# Editing an antibody Fv against a PPOX class oxidoreductase

The target is a PPOX class F420-dependent oxidoreductase from Actinomycetota.

Target sequence: MTTLSDEQAQLFLGKNFGTVATVRSDGSPHLTVLWLDWDGQNVVLNTAYGRAKPRHLQRDPRVTVTVFPPEDPYRYVSVSGTAELIDEGAAEHIHKLGKKYRGWDEYPLEPGERRVIIKVHAERIDAHGFSR

The binder is an antibody Fv that starts as: VH: DVQLQESGPSLVKPSQTLSLTCSVTGDSISYGFWSWIRKFPGNRLEYMGYVYVDGVTEYNPSLKSRISITRDTSKNQYYLDLNSVTTEDTATYYCANNMLKYWGQGTLVTVSA VL: DIVLTQSPATLSVTPGNSVSLSCRASQSITFHLHWYQQKSHESPRLLIKYATTRISGIPSRFSGSGSGTDFTLSINSVETEDFGMYFCQQSYRGPLTFGGGTKLEIK

Predicted starting complex, target first:
């Protein structure tokens, strides 16, 4: 099973921003910036229904996530695989991320906003700038 | 407690448009994906398509020129229109939510002269 | 389209015995395979999502395994309430497709 080393996983556990690629209907890449998490096995992301990522992933689950620390961008990890969309626990998860990145007690959900978790099942990991 | 229920005619003549309504209670159709599936005689299931929260649809290519899925969020309903039906469109039609977890009870539509 | 082939078409089993139902995909779908049960005069019921994740409320005698092209639904110690149709469904590539089904019936 493809997985991150502890050193690599620290980039996802830290307060670094990720760049996520999803696939549009015409095959072109769509890149967005978002908050990251790591559950000990998988990269975990959070978004909302109404945005493009859930629609792209429903059609084509391929996803790539890249992260680097801003102070050393030559040390980066890129995780490629397929996404699992999870509704259960998504609101609690965005509260966790809001606290991690912004220190918020509660994430400021808009009226009627529905969150969704994107769990990335890794098939390939490209890591650079790490010791062997 | 999400519930979906199909309604519409049980008999449609060839060349007409089959029109069905899915009424949803216990959740809002303003979020997620809302689908239509049909089951033919002989137990073959076919995914027909969905409408997404932003109004964008995606249809099975086998139906693309004939199918339309629309919604009315104020009524919490979404709709299936299937044009130019033939006897081969005789099936039980289901509506279903997101990950196809909650399904309606199904409604049999017979296409016959 | 991704074709899902279920085998056998019919399984006859005495309650208390265990069975395995097969679903084979025409190309790799990784883990994007789901299992449904449909009893007579009922709508399909989701049992397993993403090959192995049992839905809340589904008895532990149901389990899923496999990845890539070969998937199995296992029912340990079949109960009389388990008889009916079983379908697999893929969500790896649109259009979403279903297998042809396996009928589980009393021996």
């Amino acid at each position: 099973m493809t997985t991150l080393s502890d050193e690599q996983a620290q980039l996802f556990l830290g307060k670094n921003f990720g760049t996520v690629a999803t696939v549009r209907s015409d095959g072109s890449p769509h890149l967005t910036v978002l908050w990251l998490d790591w559950d000990g096995q998988n990269v975990v992301l959070n978004t909302a229904y109404g945005r493009a990522k859930p629609r792209h992933l429903q059609r084509d689950p391929r996803v790539t996530v890249t992260v680097f620390p801003p102070e050393d961008p030559y040390r980066y990890v890129s995780v490629s695989g397929t996404a699992e969309l999870i509704d259960e626990g998504a609101a609690e998860h965005i509260h966790k991320l809001g606290k991690k990145y912004r220190g918020w007690d509660e994430y400021p959900l808009e009226p009627g906003e529905r969150r969704v978790i994107i769990k990335v099942h890794a098939e390939r990991i490209d890591a650079h700038g790490f010791s062997r | 407690d999400v519930q979906l229920q199909e309604s519409g005619p049980s008999l449609v003549k060839p060349s007409q448009t089959l029109s069905l309504t899915c009424s949803v209670t216990g959740d809002s159709i303003s979020y997620g994906f809302w689908s239509w599936i049909r089951k033919f005689p002989g137990n073959r299931l076919e995914y027909m398509g969905y409408v997404y929260v932003d109004g964008v649809t995606e249809y099975n290519p086998s139906l693309k020129s004939r199918i339309s899925i629309t919604r009315d969020t104020s009524k919490n309903q979404y709709y299936l229109d299937l044009n130019s039906v033939t006897t081969e469109d005789t099936a039980t039609y289901y509506c279903a939510n997101n990950m196809l977890k909650y399904w309606g009870q199904g409604t049999l539509v017979t296409v016959s002269a | 389209d991704i074709v899902l082939t279920q085998s056998p078409a019919t399984l006859s089993v005495t309650p208390g015995n265990s069975v395995s139902l097969s679903c084979r995909a025409s190309q790799s779908i990784t883990f994007h395979l789901h299992w449904y049960q449909q009893k007579s005069h009922e709508s399909p019921r989701l049992l397993i999502k993403y090959a192995t994740t049992r839905i809340s409320g589904i008895p532990s005698r149901f389990s899923g395994s496999g990845s890539g092209t070969d998937f199995t639904l296992s029912i340990n110690s079949v109960e009389t309430e388990d008889f009916g149709m079983y379908f697999c469904q893929q969500s790896y590539r649109g259009p979403l497709t279903f297998g042809g089904g396996t009928k589980l019936e009393i021996k």

The site includes an arginine-rich helix (Pro54, Arg55, Gln58, Arg59), strands bearing Thr82, Glu84, Leu85 and His121, and loops contributing Tyr49, Gly50, Arg51, Pro61, Asp87, Glu88 and Arg114. Target residues have no prefix, while H: and L: mark the binder's heavy and light chains, each numbered sequentially. Every structure and binding outcome here is computed, and nothing is measured.

## CDR-H2 and the basic helix

Consider H:p.Tyr52Phe/H:p.Glu58Asp, which is predicted to worsen binding greatly. In the parent sequence, meaning the best design so far, H:Tyr52 hydrogen-bonds to the backbone of Gly50 and Arg51, and H:Glu58 forms a salt bridge with Arg59. Phenylalanine lacks the hydroxyl, and aspartate has a shorter reach. The candidate yields no reliable pose, so neither edit can be singled out, and both are dropped.

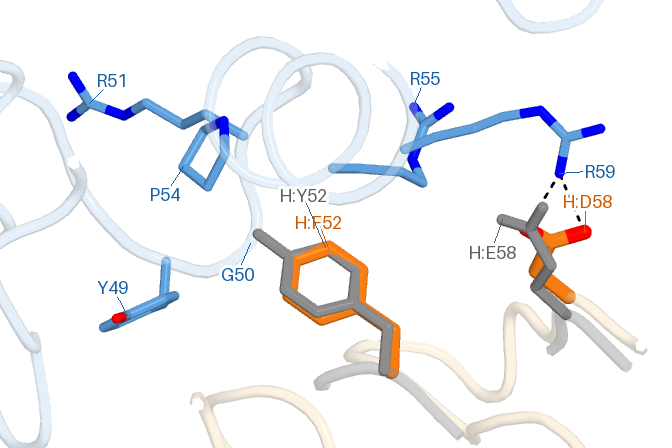
H:p.Tyr52Phe/H:p.Glu58Asp near Gly50, Arg51, Arg55 and Arg59, with old side chains gray, new ones orange and target residues blue. The close-ups each come from a single predicted structure, whose polar contacts are dashed; only those that persist from model to model count as bonds in the text.

Carrying H:p.Val56Ser, the binder is predicted to bind better than the parent sequence. Valine rests against Arg55, whereas serine only grazes it. A small polar side chain may suit this charged neighbourhood better than a branched hydrophobic one. The edit is kept.

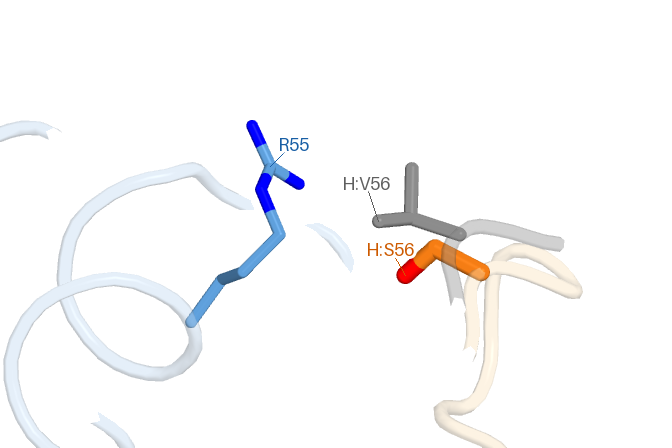
H:p.Val56Ser beside Arg55.

Here H:p.Glu58Lys sharply lowers predicted binding. Lysine still lies against Arg59, but the salt bridge is gone. Placing a positive charge beside the arginine probably adds repulsion, and the parent sequence stands.

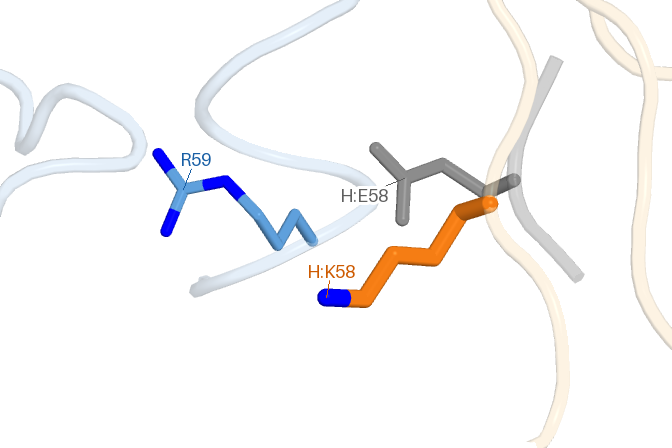
H:p.Glu58Lys beside Arg59.

## Heavy-chain loops around Tyr49

H:p.Tyr31Ser/H:p.Phe33Ile: modelled binding deteriorates greatly versus the parent sequence. In CDR-H1, H:Tyr31 touches Gly112 and Arg114 and hydrogen-bonds to the Gly112 backbone, while serine retains only Arg114. H:Phe33 spans Tyr49, Pro54, Arg55 and Gln58, while isoleucine misses Pro54 and Arg55. H:Tyr50 also leaves Gln58, and a new backbone hydrogen bond between L:Gly94 and Arg59 does not compensate. The rings seem to cover surface that smaller side chains cannot, though their separate shares are unknown. Neither edit is kept.

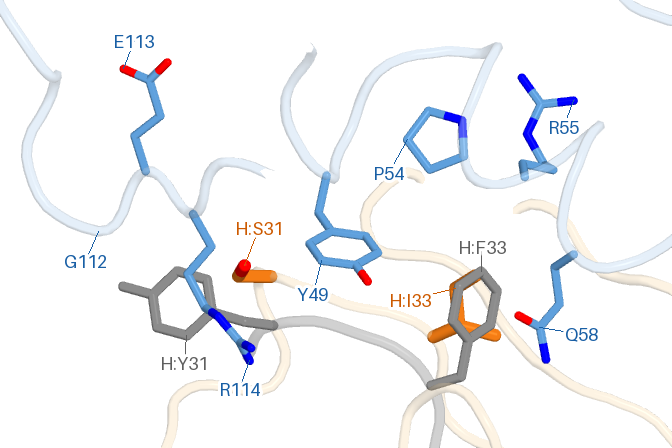
H:p.Tyr31Ser/H:p.Phe33Ile with Tyr49, Pro54, Arg55, Gln58, Gly112 and Arg114.

Consider H:p.Val53Leu/L:p.Tyr92His, which is expected to worsen binding. In CDR-H2, leucine keeps valine's contact with Tyr49 and adds Gly50. In CDR-L3, histidine brushes Pro61 and Thr82 just as tyrosine does. Elsewhere, L:Gly94 gains the backbone bond to Arg59 and H:Lys101 loses a salt bridge with Glu88. These mixed changes offer no clear cause, and the candidate is set aside.

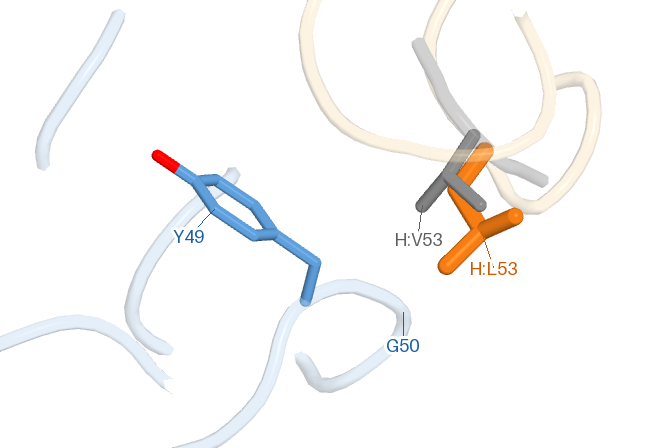
H:p.Val53Leu beside Tyr49 and Gly50.

## The strands and their flanking loops

Carrying L:p.His32Leu, the binder is impaired in predicted binding relative to the parent sequence. Either side chain at this CDR-L1 position sits against Pro61 and Thr82, but only histidine hydrogen-bonds to Thr82. Losing that polar partner is the likely cost, so histidine stays.

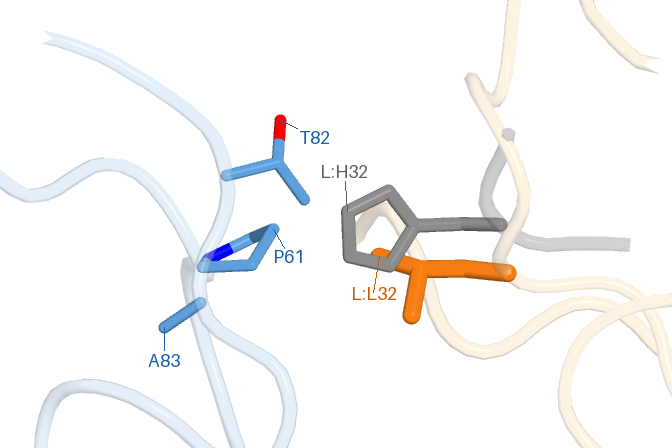
L:p.His32Leu with Pro61, Thr82 and Ala83.

Here H:p.Met99His raises computed binding. In CDR-H3, histidine preserves methionine's contact with Leu85 and adds hydrogen bonds to Tyr49 and Asp87. Its ring can both pack and pair with polar groups, which plausibly outweighs the accompanying loss of the salt bridge between H:Lys101 and Glu88. The edit is carried forward.

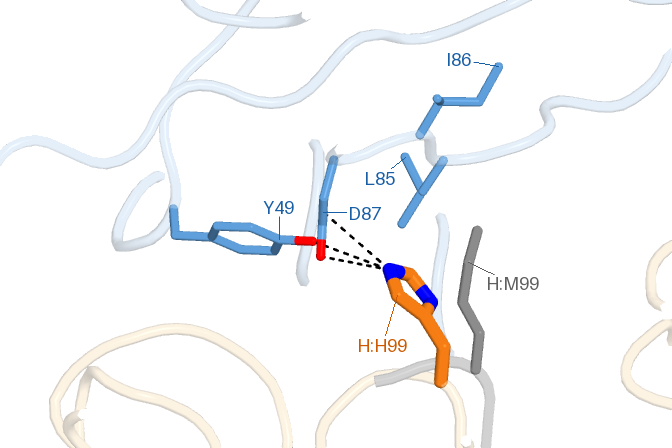
H:p.Met99His with Tyr49, Leu85 and Asp87.

H:p.Glu58Asp/L:p.Phe31Pro/L:p.Tyr92Arg: predicted binding improves over the parent sequence. H:Glu58 now touches Arg59 without a salt bridge, and aspartate does the same. Proline in CDR-L1 keeps phenylalanine's contact with His121, while L:Arg92 retains Thr82 and gives up Pro61. The contacts do not explain the gain, and all three edits go forward together. Since aspartate is tolerated here, the lost H:Tyr52 hydroxyl becomes the likelier problem in the first candidate.

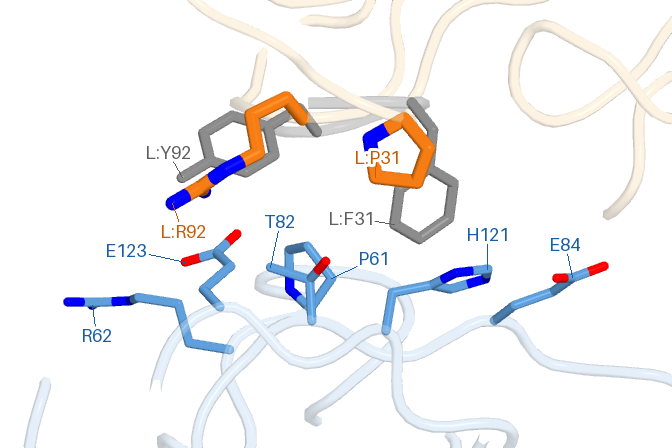
L:p.Phe31Pro/L:p.Tyr92Arg with Pro61, Thr82, Glu84 and His121.

## Facing Arg55 and Arg114

Consider H:p.Tyr52Asp/H:p.Ser56Arg/L:p.Lys49Leu, which is predicted to weaken binding severely. In the parent sequence, H:Tyr52 makes its backbone hydrogen bonds while lying against Gly50, Pro54 and Arg55. H:Ser56 skims Arg55, and the framework residue L:Lys49 skims Glu84. The candidate cannot be placed on the target with confidence, so its contacts are unknown. Removing the tyrosine and putting an arginine near Arg55 are both plausible causes. All three edits are discarded.

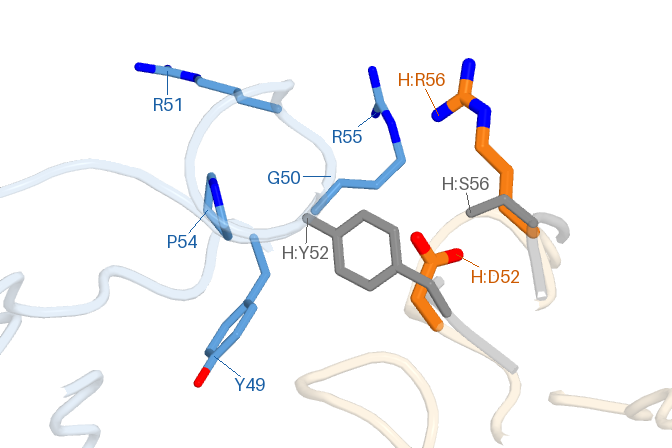
H:p.Tyr52Asp/H:p.Ser56Arg with Gly50, Arg51, Pro54 and Arg55.

Carrying H:p.Asp27Arg/H:p.Tyr31Asn/H:p.Tyr50Gly, the binder is expected to bind far worse than the parent sequence. Before the edits, H:Asp27 in CDR-H1 forms a salt bridge with Arg114, H:Tyr31 contacts Tyr49, Gly112 and Arg114, and H:Tyr50 in CDR-H2 leans on Gln58. No dependable pose emerges afterward. Reversing a charge beside Arg114 and removing aromatic surface could each contribute, and the parent sequence stands.

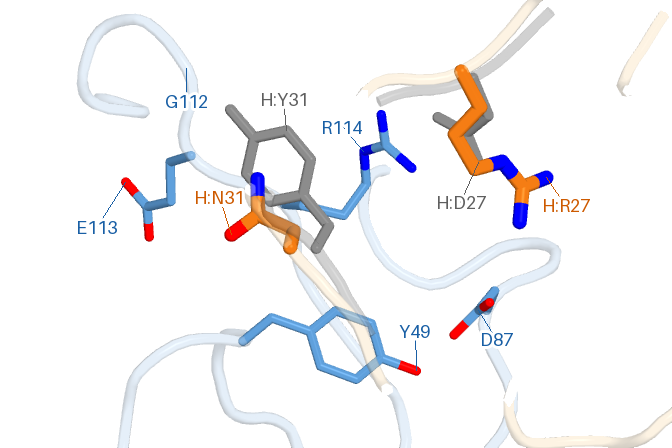
H:p.Asp27Arg/H:p.Tyr31Asn laid onto the earlier design's pose, with Tyr49, Gly112 and Arg114.

## The interface margins and CDR-L3

Here H:p.Trp34Ser/H:p.Lys101Arg raises predicted binding. These positions, in CDR-H1 and CDR-H3, make no persistent contact with the target before or after. An indirect effect on loop shape is possible, but the contacts give no explanation. Both edits are kept.

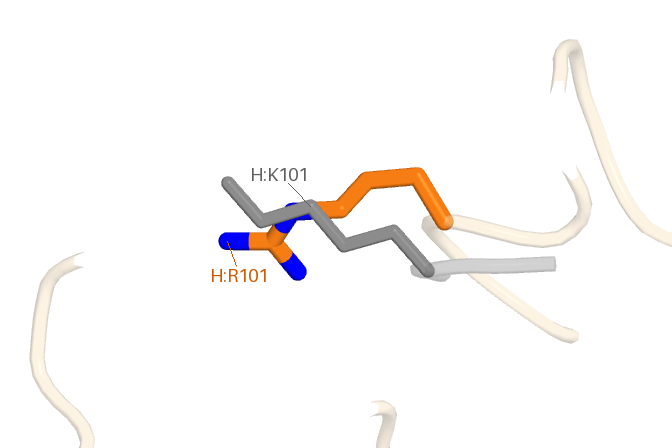
H:p.Lys101Arg, with no target residue near enough to draw.

L:p.Arg93Lys: modelled binding holds roughly steady versus the parent sequence. Neither side chain engages the target consistently, and the positive charge is conserved, which probably leaves little to change. Arginine stays.

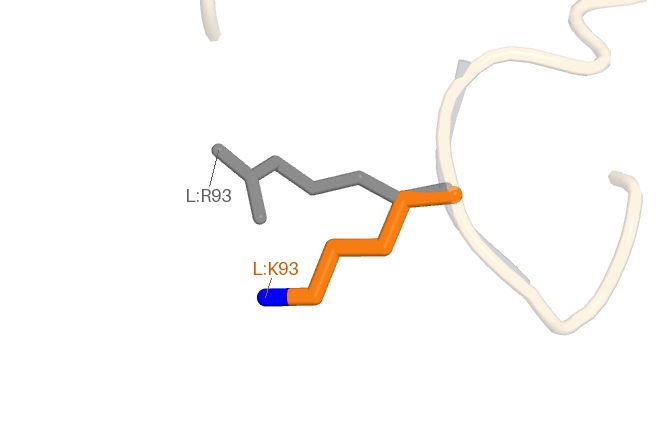
L:p.Arg93Lys, with no target residue within drawing range.

Consider L:p.Gly94Phe, which is predicted to leave binding about the same. Glycine scarcely reaches Arg59, whereas phenylalanine settles against it. The added contact apparently brings no net benefit, and the edit is not adopted.

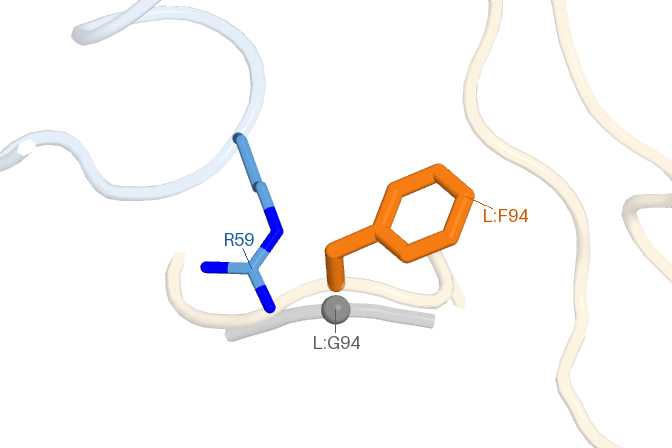
L:p.Gly94Phe beside Arg59.

## Aromatic contacts on the helix and strands

Carrying H:p.Phe33Leu/L:p.Pro31Phe/L:p.Gly94Phe, the binder has weaker predicted binding than the parent sequence. Leucine holds Gln58 but loses Tyr49, Pro54 and Arg55. L:Phe31 reaches Glu84 as well as His121, and L:Phe94 again meets Arg59. Elsewhere, H:Val53 gains Gly50 and H:His99 presses against Tyr49 and Gln58, but H:Tyr50 leaves Gln58 and H:Asn98 loses its hydrogen bonds to Tyr49 and Asp87.

Because L:p.Gly94Phe alone is neutral, suspicion falls on the lost H:Phe33 ring, although the reversion to L:Phe31 may also matter. None of the edits is kept.

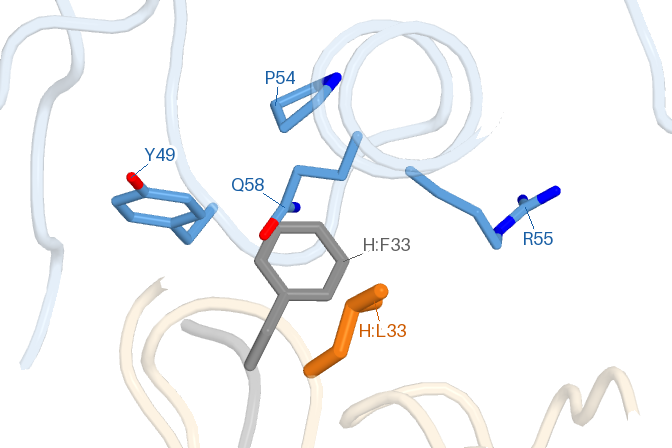
H:p.Phe33Leu with Tyr49, Pro54, Arg55 and Gln58.

Here L:p.Tyr50His lowers computed binding. The CDR-L2 tyrosine lies against Glu84, and histidine keeps that contact while adding a hydrogen bond to it. However, L:His32 loses touch with Pro61. The smaller ring may seat the light chain less well, and a new hydrogen bond need not repay the cost of displacing water. Tyrosine stays.

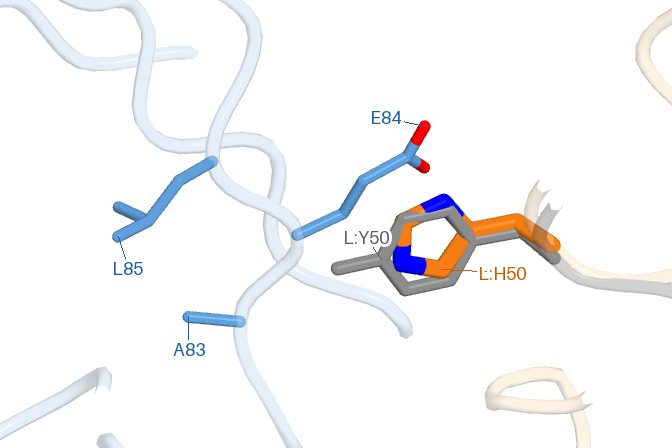
L:p.Tyr50His with Ala83, Glu84 and Leu85.

## The whole interface

The best design carries H:p.Trp34Ser/H:p.Val56Ser/H:p.Glu58Asp/H:p.Met99His/H:p.Lys101Arg and L:p.Phe31Pro/L:p.Tyr92Arg. It is predicted to bind far better than the start, with a confidently modelled interface.

Its sequence: VH: DVQLQESGPSLVKPSQTLSLTCSVTGDSISYGFSSWIRKFPGNRLEYMGYVYVDGSTDYNPSLKSRISITRDTSKNQYYLDLNSVTTEDTATYYCANNHLRYWGQGTLVTVSA VL: DIVLTQSPATLSVTPGNSVSLSCRASQSITPHLHWYQQKSHESPRLLIKYATTRISGIPSRFSGSGSGTDFTLSINSVETEDFGMYFCQQSRRGPLTFGGGTKLEIK

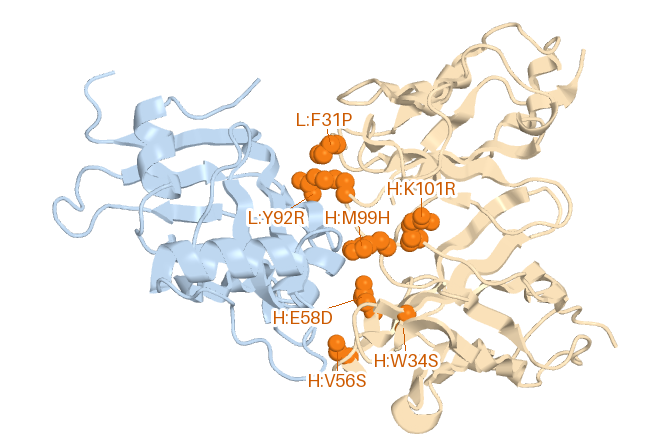
The final complex, with the target pale blue, the binder pale orange and side chains that differ from the start as orange spheres.

The predictions favor aromatic side chains over the target's Tyr49 loop and adjoining helix. H:Phe33 supplies a broad ring, and H:Tyr52 adds a hydroxyl that reaches the backbone, with H:Tyr31 and H:Tyr50 on the flanks. The evidence for these positions comes from combined edits. Single edits support histidines that both pack and hydrogen-bond: H:His99, which joins H:Asn98 at Tyr49 and Asp87, and L:His32 at Thr82.

Near the target's arginines, the predictions favor acidic or small polar residues. H:Asp27 pairs with Arg114, H:Asp54 pairs with Arg55, H:Asp58 sits by Arg59, and H:Ser56 is preferred to valine. On the acidic side, L:Lys49 pairs with Glu88, and L:Tyr50 is preferred to histidine against Glu84.

The changes to avoid are positive charges facing those arginines, smaller replacements for the central aromatics and nonpolar substitutes for the histidines. An extra contact alone does not ensure better predicted binding.